# Designing a minibinder against a Bacteroidota protein-tyrosine-phosphatase

The target was a protein-tyrosine-phosphatase from Bacteroidota.

Target sequence: MKILMVCLGNICRSPLAEGILKQKASEAGLNWTVDSAGTNGYHVGEAPHLLSQKVARLNGIDISGQKARRFRASDFQHYDLIYAMASDVMDEIKHIARHEFDPTRADLLLNVLEPSCNKDVPDPWYGTEPGYHSVYSLIESACEEIIRTALKKKTINPQISNPNP

Starting minibinder: MKKRSKKERKKVRKIIKKLLKEMNYYKEMVRKYYRLVQENGDENEEEAVEMYIKYFRKEYELFMKVRRLIKKNGGISWYDFFPR

Here is the predicted structure of the unmutated complex.
């Protein structure tokens, strides 16, 4: 499974989502590729925001080695699922991808928790450290649901997950 | 969303270019304090983090202003200023 987490800048929200899902997939014994990107390109090459790094580290996750990259239309060819942190991000994904956009493989992250509610992961840029902790917890809940759903499918279809069915 | 004339779009692009120059100053300050946090293992780390956060907010406020100007003005593209 190849999963891409997308926000505007790829420095506050999607680095957390990448780090959290990567760790939870590993703990669940899933050999997943998890990456992240930003739609605006403004922060390309930059490390995650220091408060995102701090909040992740306090939860045992090191994201300090990540570098922001631009979301590309070709990402629909390279990833099985693309999660946008917010509705404005999804609008930019559609704009960038144009004819490559596949609505069956892209959704808002929080729709895994509340299908079709289209809730946003808040952008913590204006807030203080508590806002980054709140964003971390929200993303973690969504990542846990992604893993739970994947493990449920593994139980229903053991040939995908069992090397000796 | 109102489509502006060619002259009006040129005025808006000039405003955006001015905002981008100010944003670049704040980005350089963000980079400076990020580096100080990474290199400073002791006494002034907390102050450097506070300055990083201060300049990041200033930079992001201008970024959002530029984004709004682009969205409001048909015929102006994000990629005119941030090429792929």
């Amino acid at each position: 499974m190849k999963i891409l987490m997308v926000c505007l800048g790829n420095i506050c929200r999607s680095p957390l989502a990448e780090g959290i899902l990567k760790q939870k997939a590993s703990e669940a014994g899933l050999n997943w590729t998890v990456d992240s990107a930003g739609t605006n390109g403004y922060h390309v090459g930059e490390a995650p925001h220091l408060l995102s790094q701090k909040v992740a580290r306090l939860n045992g996750i090191d994201i300090s080695g990540q570098k922001a990259r631009r979301f590309r239309a070709s990402d629909f060819q390279h990833y099985d699922l693309i999660y946008a942190m917010a509705s404005d991000v999804m609008d930019e994904i559609k704009h960038i991808a144009r004819h490559e956009f596949d609505p069956t493989r892209a959704d808002l992250l929080l729709n895994v928790l509340e299908p079709s509610c289209n809730k946003d992961v808040p952008d913590p840029w204006y807030g203080t450290e508590p806002g980054y902790h709140s964003v971390y917890s929200l993303i973690e809940s969504a990542c846990e649901e992604i893993i739970r759903t994947a493990l449920k499918k593994k139980t229903i279809n053991p040939q995908i997950s069992n090397p000796n069915p | 969303m109102k489509k502006r004339s060619k002259k009006e779009r040129k005025k808006v692009r000039k405003i955006i270019k001015k905002l981008l120059k100010e944003m670049n100053y704040y980005k350089e300050m963000v980079r400076k304090y990020y580096r100080l946090v990474q290199e400073n293992g002791d006494e002034n780390e907390e102050e450097a983090v506070e300055m990083y956060i201060k300049y990041f907010r200033k930079e992001y406020e201008l970024f959002m202003k530029v984004r709004r100007l682009i969205k409001k003005n048909g015929g102006i593209s994000w990629y005119d200023f941030f090429p792929r």

Every structure and outcome described here came from computation, and no affinity was measured.

## Around target W125, R70 and L50

The first variant made the binder replacements R57Q+E61K+Y79D+F82L, and predicted affinity rose. On the binder's second helix, R57 had hydrogen-bonded to the backbone of target Y126 and G127. Glutamine kept the bond to G127, while K61 rested against target W125 as E61 had.

In the binder's C-terminal loop, Y79 had only grazed the target, whereas D79 formed a salt bridge with target R70. L82 lay against target G41 as well as Y42, which the phenylalanine had already touched. The new charge pair was a plausible source of the gain, though the four replacements could not be separated. All were carried forward, and this variant became the current lead.

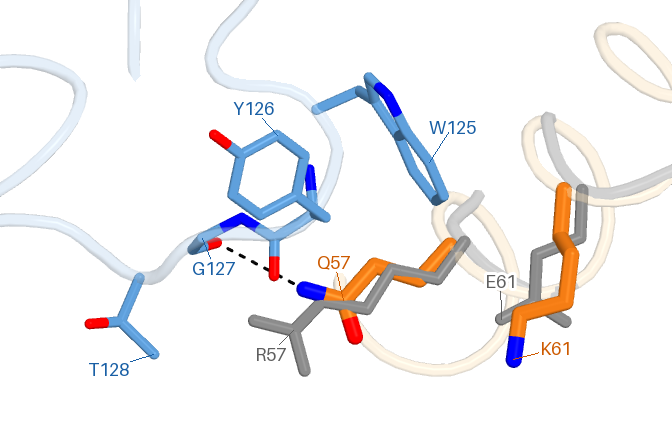
Binder replacements R57Q and E61K beside target W125, Y126, G127 and T128, with old side chains in gray, new ones in orange and target residues in blue. Only one of the repeated predictions is pictured each time, with dashes for its possible hydrogen bonds; the text counts only contacts that most of the models share.

The next variant, V49L+R67D, came out ahead in the prediction. Both positions sat on the second helix. V49 had made no lasting contact, but the longer leucine reached L50 and L51 on a target helix, adding nonpolar surface to a nonpolar patch.

R67 had touched target L8 and formed salt bridges with target D88 and E92, and aspartate gave all of that up. Exposed salt bridges often contribute little, because water already serves charged groups well, so the added leucine contact may have outweighed the loss. Both replacements joined the current lead.

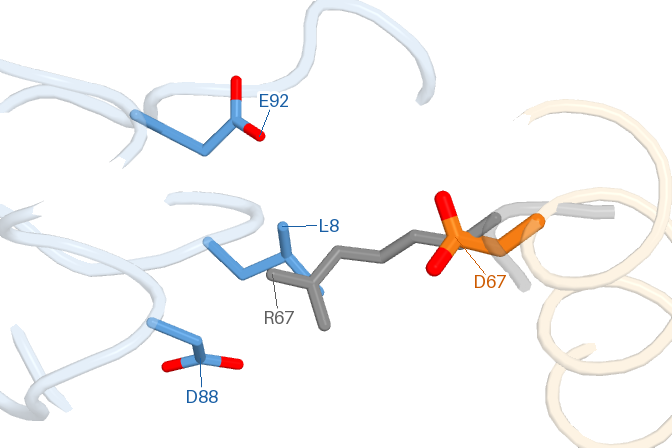
Binder replacement R67D with target L8, D88 and E92.

## The binder's outer surface and C-terminal loop

With M1Q+M51E, predicted affinity was essentially unchanged. Binder position 1, at the N-terminus, and position 51, on the second helix, had no steady contact with the target before or after. Making them polar apparently mattered little to the interface, and the current lead stayed as it was.

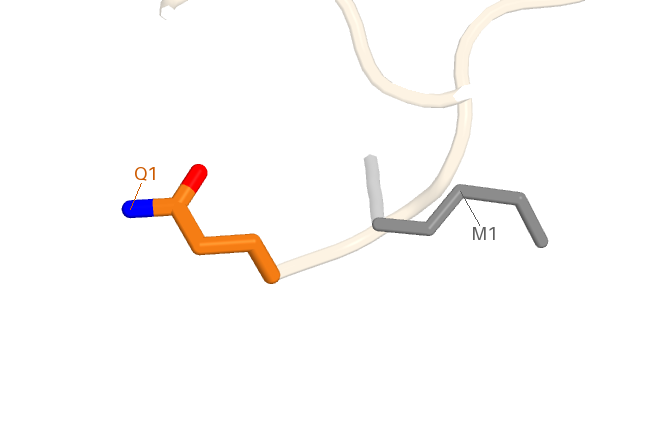
Binder replacement M1Q, with the old binder laid onto the new pose and no target residue close enough to be drawn.

Predicted affinity fell with K72D+W78F. Binder position 72, on the second helix, stayed clear of the target with either charge. In the loop, W78 had rested on target N40, and the smaller phenylalanine lay against target Y42 instead. Tryptophan's broader ring may have fitted better beside N40, although an indirect effect of the charge reversal could not be excluded. Neither replacement was kept.

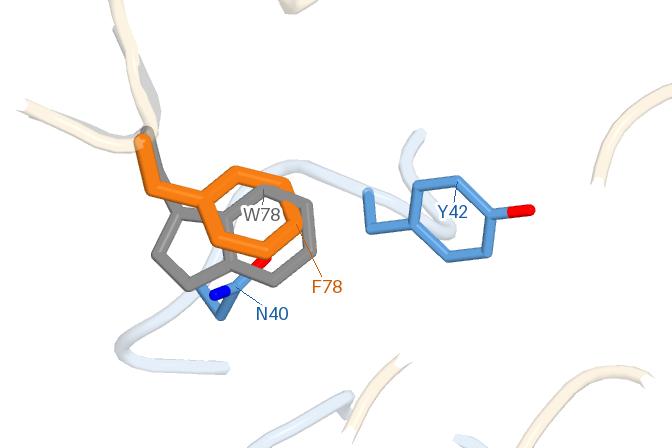
Binder replacement W78F with target N40 and Y42.

## Facing target Y42 and W125

The variant M23N+F56L+Y60K+D79E came out far behind in the prediction. In the current lead, M23 on the first helix leaned on target Y42. On the second helix, F56 nestled among target I11, H49 and W125, and Y60 lay against W125 while hydrogen-bonding to target D123. D79 paired with target R70.

No reliable binding arrangement emerged for the variant, so its new contacts were unknown. Removing two aromatic rings and making position 23 polar probably stripped away much of the nonpolar interface, but no single replacement could be blamed.

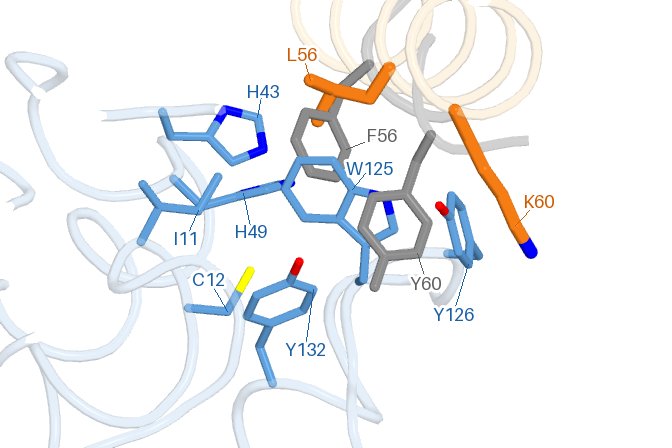
Binder replacements F56L and Y60K near target I11, H49, W125 and Y126.

For M23F+F56Y+Y60F+M64W, predicted affinity fell sharply. F23 still touched target Y42, and Y56 kept the same neighbours as F56. F60 lay against target Y42 and W125 but lacked the hydroxyl that had bonded to D123. W64, on the second helix, reached target L8 and W125, where methionine had made no steady contact.

These contacts did not readily explain so large a drop. The extra bulk may have crowded the interface, or the hydroxyl of Y56 may have been awkward to bury. More aromatic contact had not been enough, and the variant was set aside.

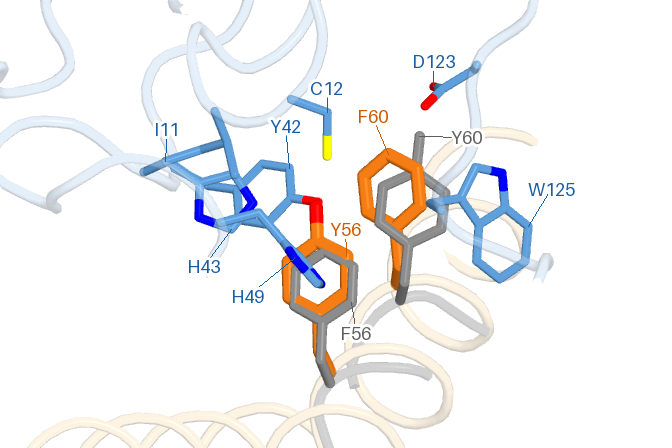
Binder replacements F56Y and Y60F among target I11, Y42, H49, D123 and W125.

The combination M23L+K27L+E46L+K71E also finished far behind the current lead in the prediction. Binder K27, one helical turn from M23, had lain along target Y42 and formed a salt bridge with target E46. On the second helix, the binder's own E46 had no steady contact, and K71 only brushed target E92.

The variant could not be placed on the target with confidence. Leucine at position 27 could not have preserved the charge pair, which offered one possible explanation among several.

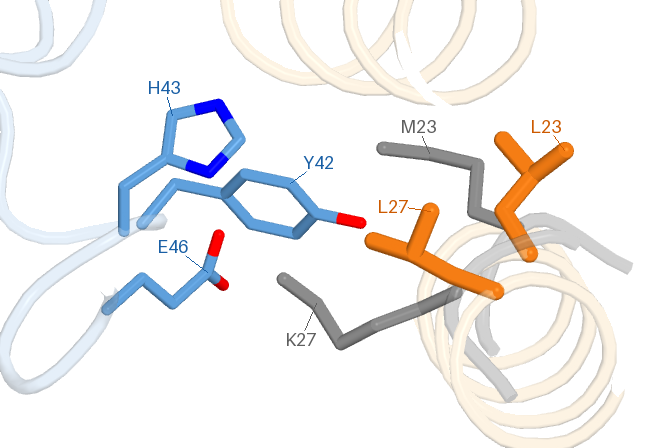
Binder replacements K27L and M23L beside target Y42, H43 and E46, with the variant laid onto the earlier design's pose.

## Target Q53 and the loop from D123 to G127

The variant L20M+Q38I came out level in the prediction. Both replacements were on the first helix, where position 20 stayed away from the target. Q38 had skimmed target L50 and Q53, and isoleucine merely skimmed L50. A nonpolar side chain at this rim apparently buried too little surface to matter, and the current lead stood.

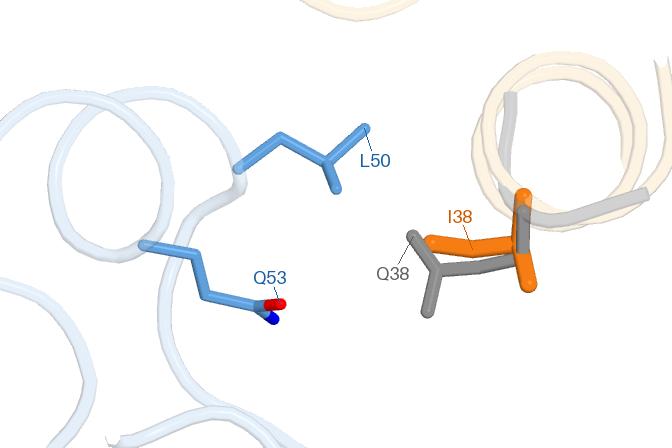
Binder replacement Q38I with target L50 and Q53.

Predicted affinity also held steady with Q38K+I53V+Q57R+Y60I. K38 gained a hydrogen bond to target Q53, and V53, on the second helix, kept the isoleucine's contact with target L51. Q57 had been bonding to the backbone of target Y126 and G127 in the current lead, whereas the restored arginine simply rested on Y126.

I60 lost the bond to target D123 but still touched W125, which binder M64 now reached too. Gains and losses may have cancelled. Even so, the result showed that neither the ring nor the hydroxyl at position 60 was indispensable in this combination. The replacements were not adopted.

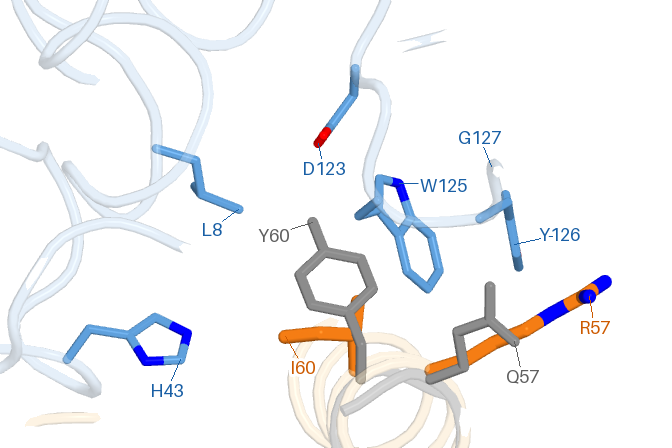
Binder replacements Q57R and Y60I near target D123, W125, Y126 and G127.

## The target surface from N40 to Q53

A large fall in predicted affinity followed Y34V+W78T. From the first helix, Y34 had spread across target A47 and L50 and hydrogen-bonded to Q53. Valine, short and without a hydroxyl, retained only L50. In the loop, T78 lost the tryptophan's contact with target N40 and hardly reached R70, while binder L82 slipped off target G41.

Both sites had traded a large aromatic side chain for a small one, probably leaving surface uncovered. The result agreed with the earlier variant lacking W78, though neither had changed that residue alone.

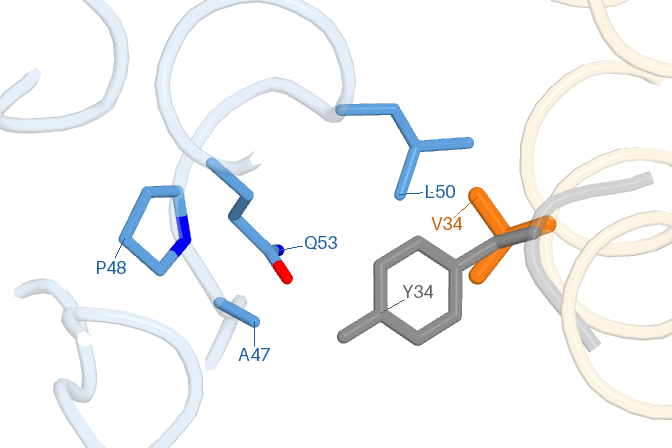
Binder replacement Y34V with target A47, P48, L50 and Q53.

The variant K27E+L82Q came out behind in the prediction. Binder K27 had touched target Y42 and paired with target E46, but glutamate put a negative charge close to that same acidic residue. Q82 meanwhile lost the leucine's hold on target G41 and Y42. Charge repulsion and the loss of a nonpolar contact were both reasonable explanations, and the current lead was retained.

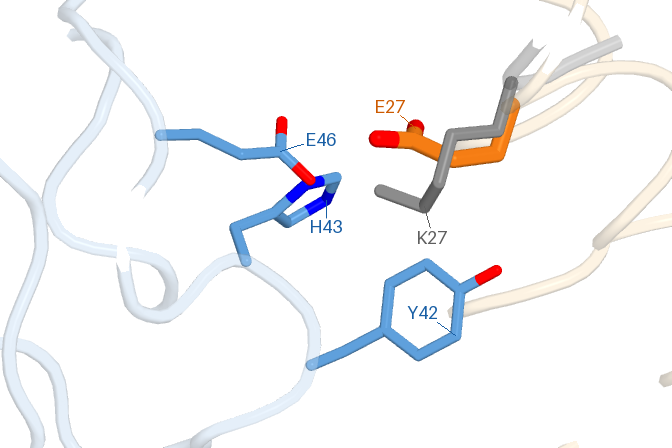
Binder replacement K27E with target Y42, H43 and E46.

## Target I11, H49 and W125

With F56L+D79N, predicted affinity fell steeply. Binder F56 had spanned target I11, H49 and W125, while leucine reached only W125. N79, similar to aspartate in shape but uncharged, lost the salt bridge with target R70.

The changes spread further: binder K27 lost its pairing with target E46, Q57 its bond to target G127, and Y60 its bond to target D123. This suggested that the phenylalanine, the charge pair or both had helped seat the whole binder.

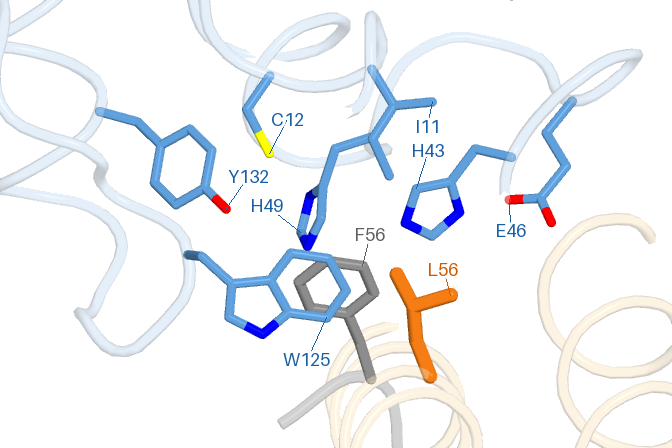
Binder replacement F56L among target I11, C12, H49 and W125.

The prediction put Y34W+F56E+Q57H+L82A far behind. These replacements altered the binder residues facing target L50 and Q53, the I11 and W125 site, the Y126 and G127 backbone, and G41 and Y42, respectively. No dependable model of the complex resulted. A carboxylate in place of the F56 ring was a likely problem, since burying an unpaired charge is costly, but the other three replacements could also have contributed.

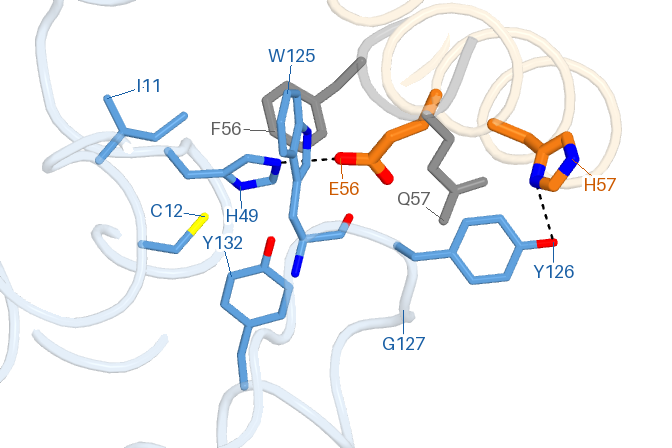
Binder replacements F56E and Q57H near target I11, H49, W125, Y126 and G127.

## Around target G41 and Y42

Predicted affinity fell a long way with E59K+L82F. Binder E59, on the second helix, had lain against target Y42 and hydrogen-bonded to it, and L82 had covered target G41 and Y42. The variant's position on the target was too uncertain to assign contacts. A lysine side chain cannot accept a hydrogen bond as glutamate can, and because the starting design had tolerated F82, suspicion fell more on E59K.

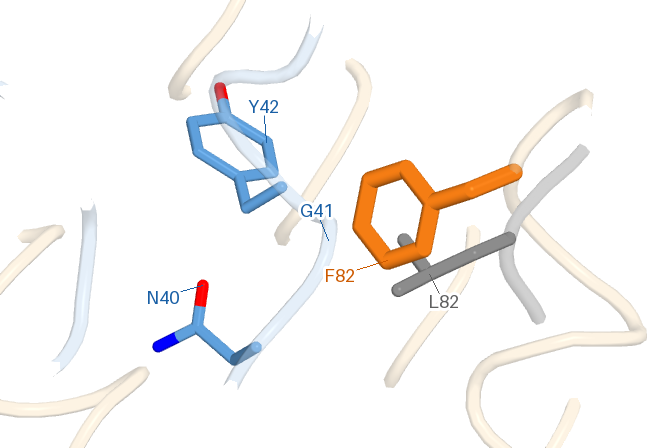
Binder replacement L82F, from E59K+L82F, with target N40, G41 and Y42.

The variant M23Q+L82F came out behind in the prediction as well. Q23 still touched target Y42, as methionine had, and F82 touched Y42 but not G41. Binder N24 and K27 gained hydrogen bonds to Y42, while E59 lost both its bond and its close contact with that residue.

The new polar contacts apparently did not compensate. Both variants carrying L82F had also disturbed position 59, which hinted that its contact with Y42 mattered, without isolating it. Neither was carried forward.

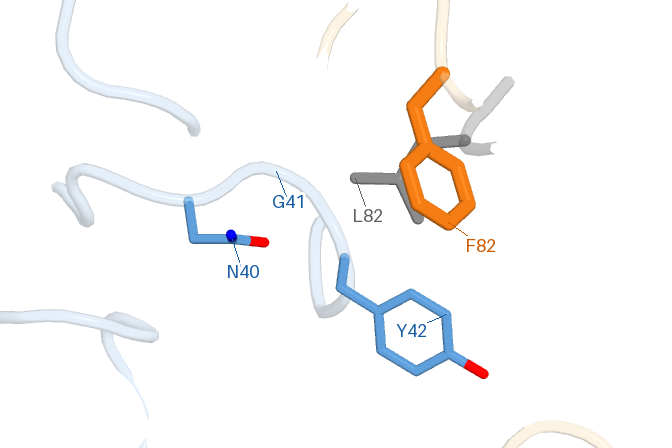
Binder replacement L82F, from M23Q+L82F, with target N40, G41 and Y42.

## Beside target L50 and L51

For Q38E+I53V, predicted affinity neither rose nor fell appreciably. Binder E38 lost the glutamine's faint contact with target L50 and Q53, and V53 again stayed against target L51. Position 38 seemed too peripheral to be selective, and either branched side chain seemed adequate at position 53. The current lead remained in place.

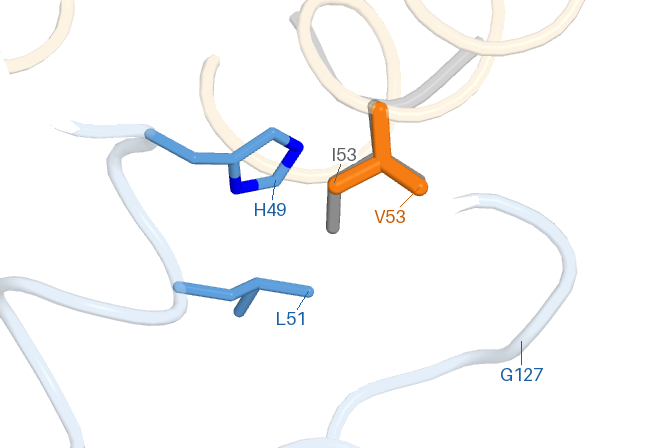
Binder replacement I53V with target H49, L51 and G127.

## The complete interface

The best design overall was the second variant, which carried V49L+R57Q+E61K+R67D+Y79D+F82L relative to the start. It came out ahead of the starting design in the prediction, and its interface was modelled with confidence.

Final sequence: MKKRSKKERKKVRKIIKKLLKEMNYYKEMVRKYYRLVQENGDENEEEALEMYIKYFQKEYKLFMKVDRLIKKNGGISWDDFLPR

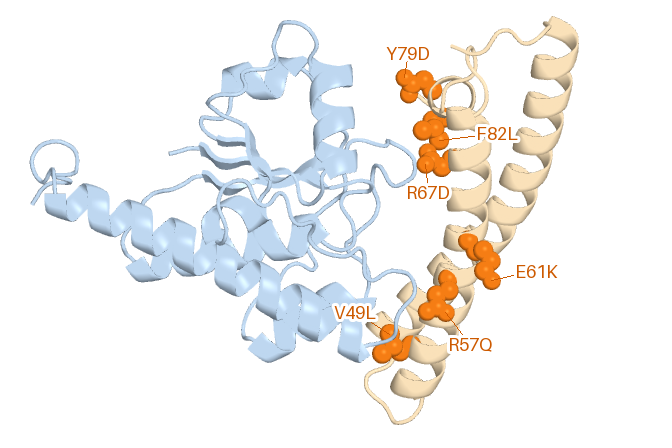
The whole final complex, with the target in pale blue, the binder in pale orange and side chains that differ from the start as orange spheres.

The predictions favored a phenylalanine at binder position 56, set among target I11, H49 and W125. Every variant with leucine, tyrosine or glutamate there fell far behind, although each carried other replacements. Next to it, Y60 covered W125 and Q57 bonded to the target backbone, but these two positions allowed some alternatives.

Around target N40, G41 and Y42, the favored binder residues were a nonpolar M23, a hydrogen-bond-accepting E59, a broad W78 and an aliphatic L82, with F63 also in contact throughout the lead designs' shared core. Near target L50 and L51, the predictions favored Y34, which also reached Q53, and nonpolar side chains such as L49 and either isoleucine or valine at position 53. V37 and Y52 completed that patch but were never varied.

The favored charges were a positive K27 opposite target E46 and a negative D79 opposite target R70, while the salt bridges of binder R67 were dispensable. Replacements at positions 1, 20, 38 and 51 made little predicted difference. On this evidence, the predictions argued against shrinking the aromatics at 34, 56 and 78, adding several bulky rings at once, placing an acid beside target E46, or giving up the contact between binder E59 and target Y42.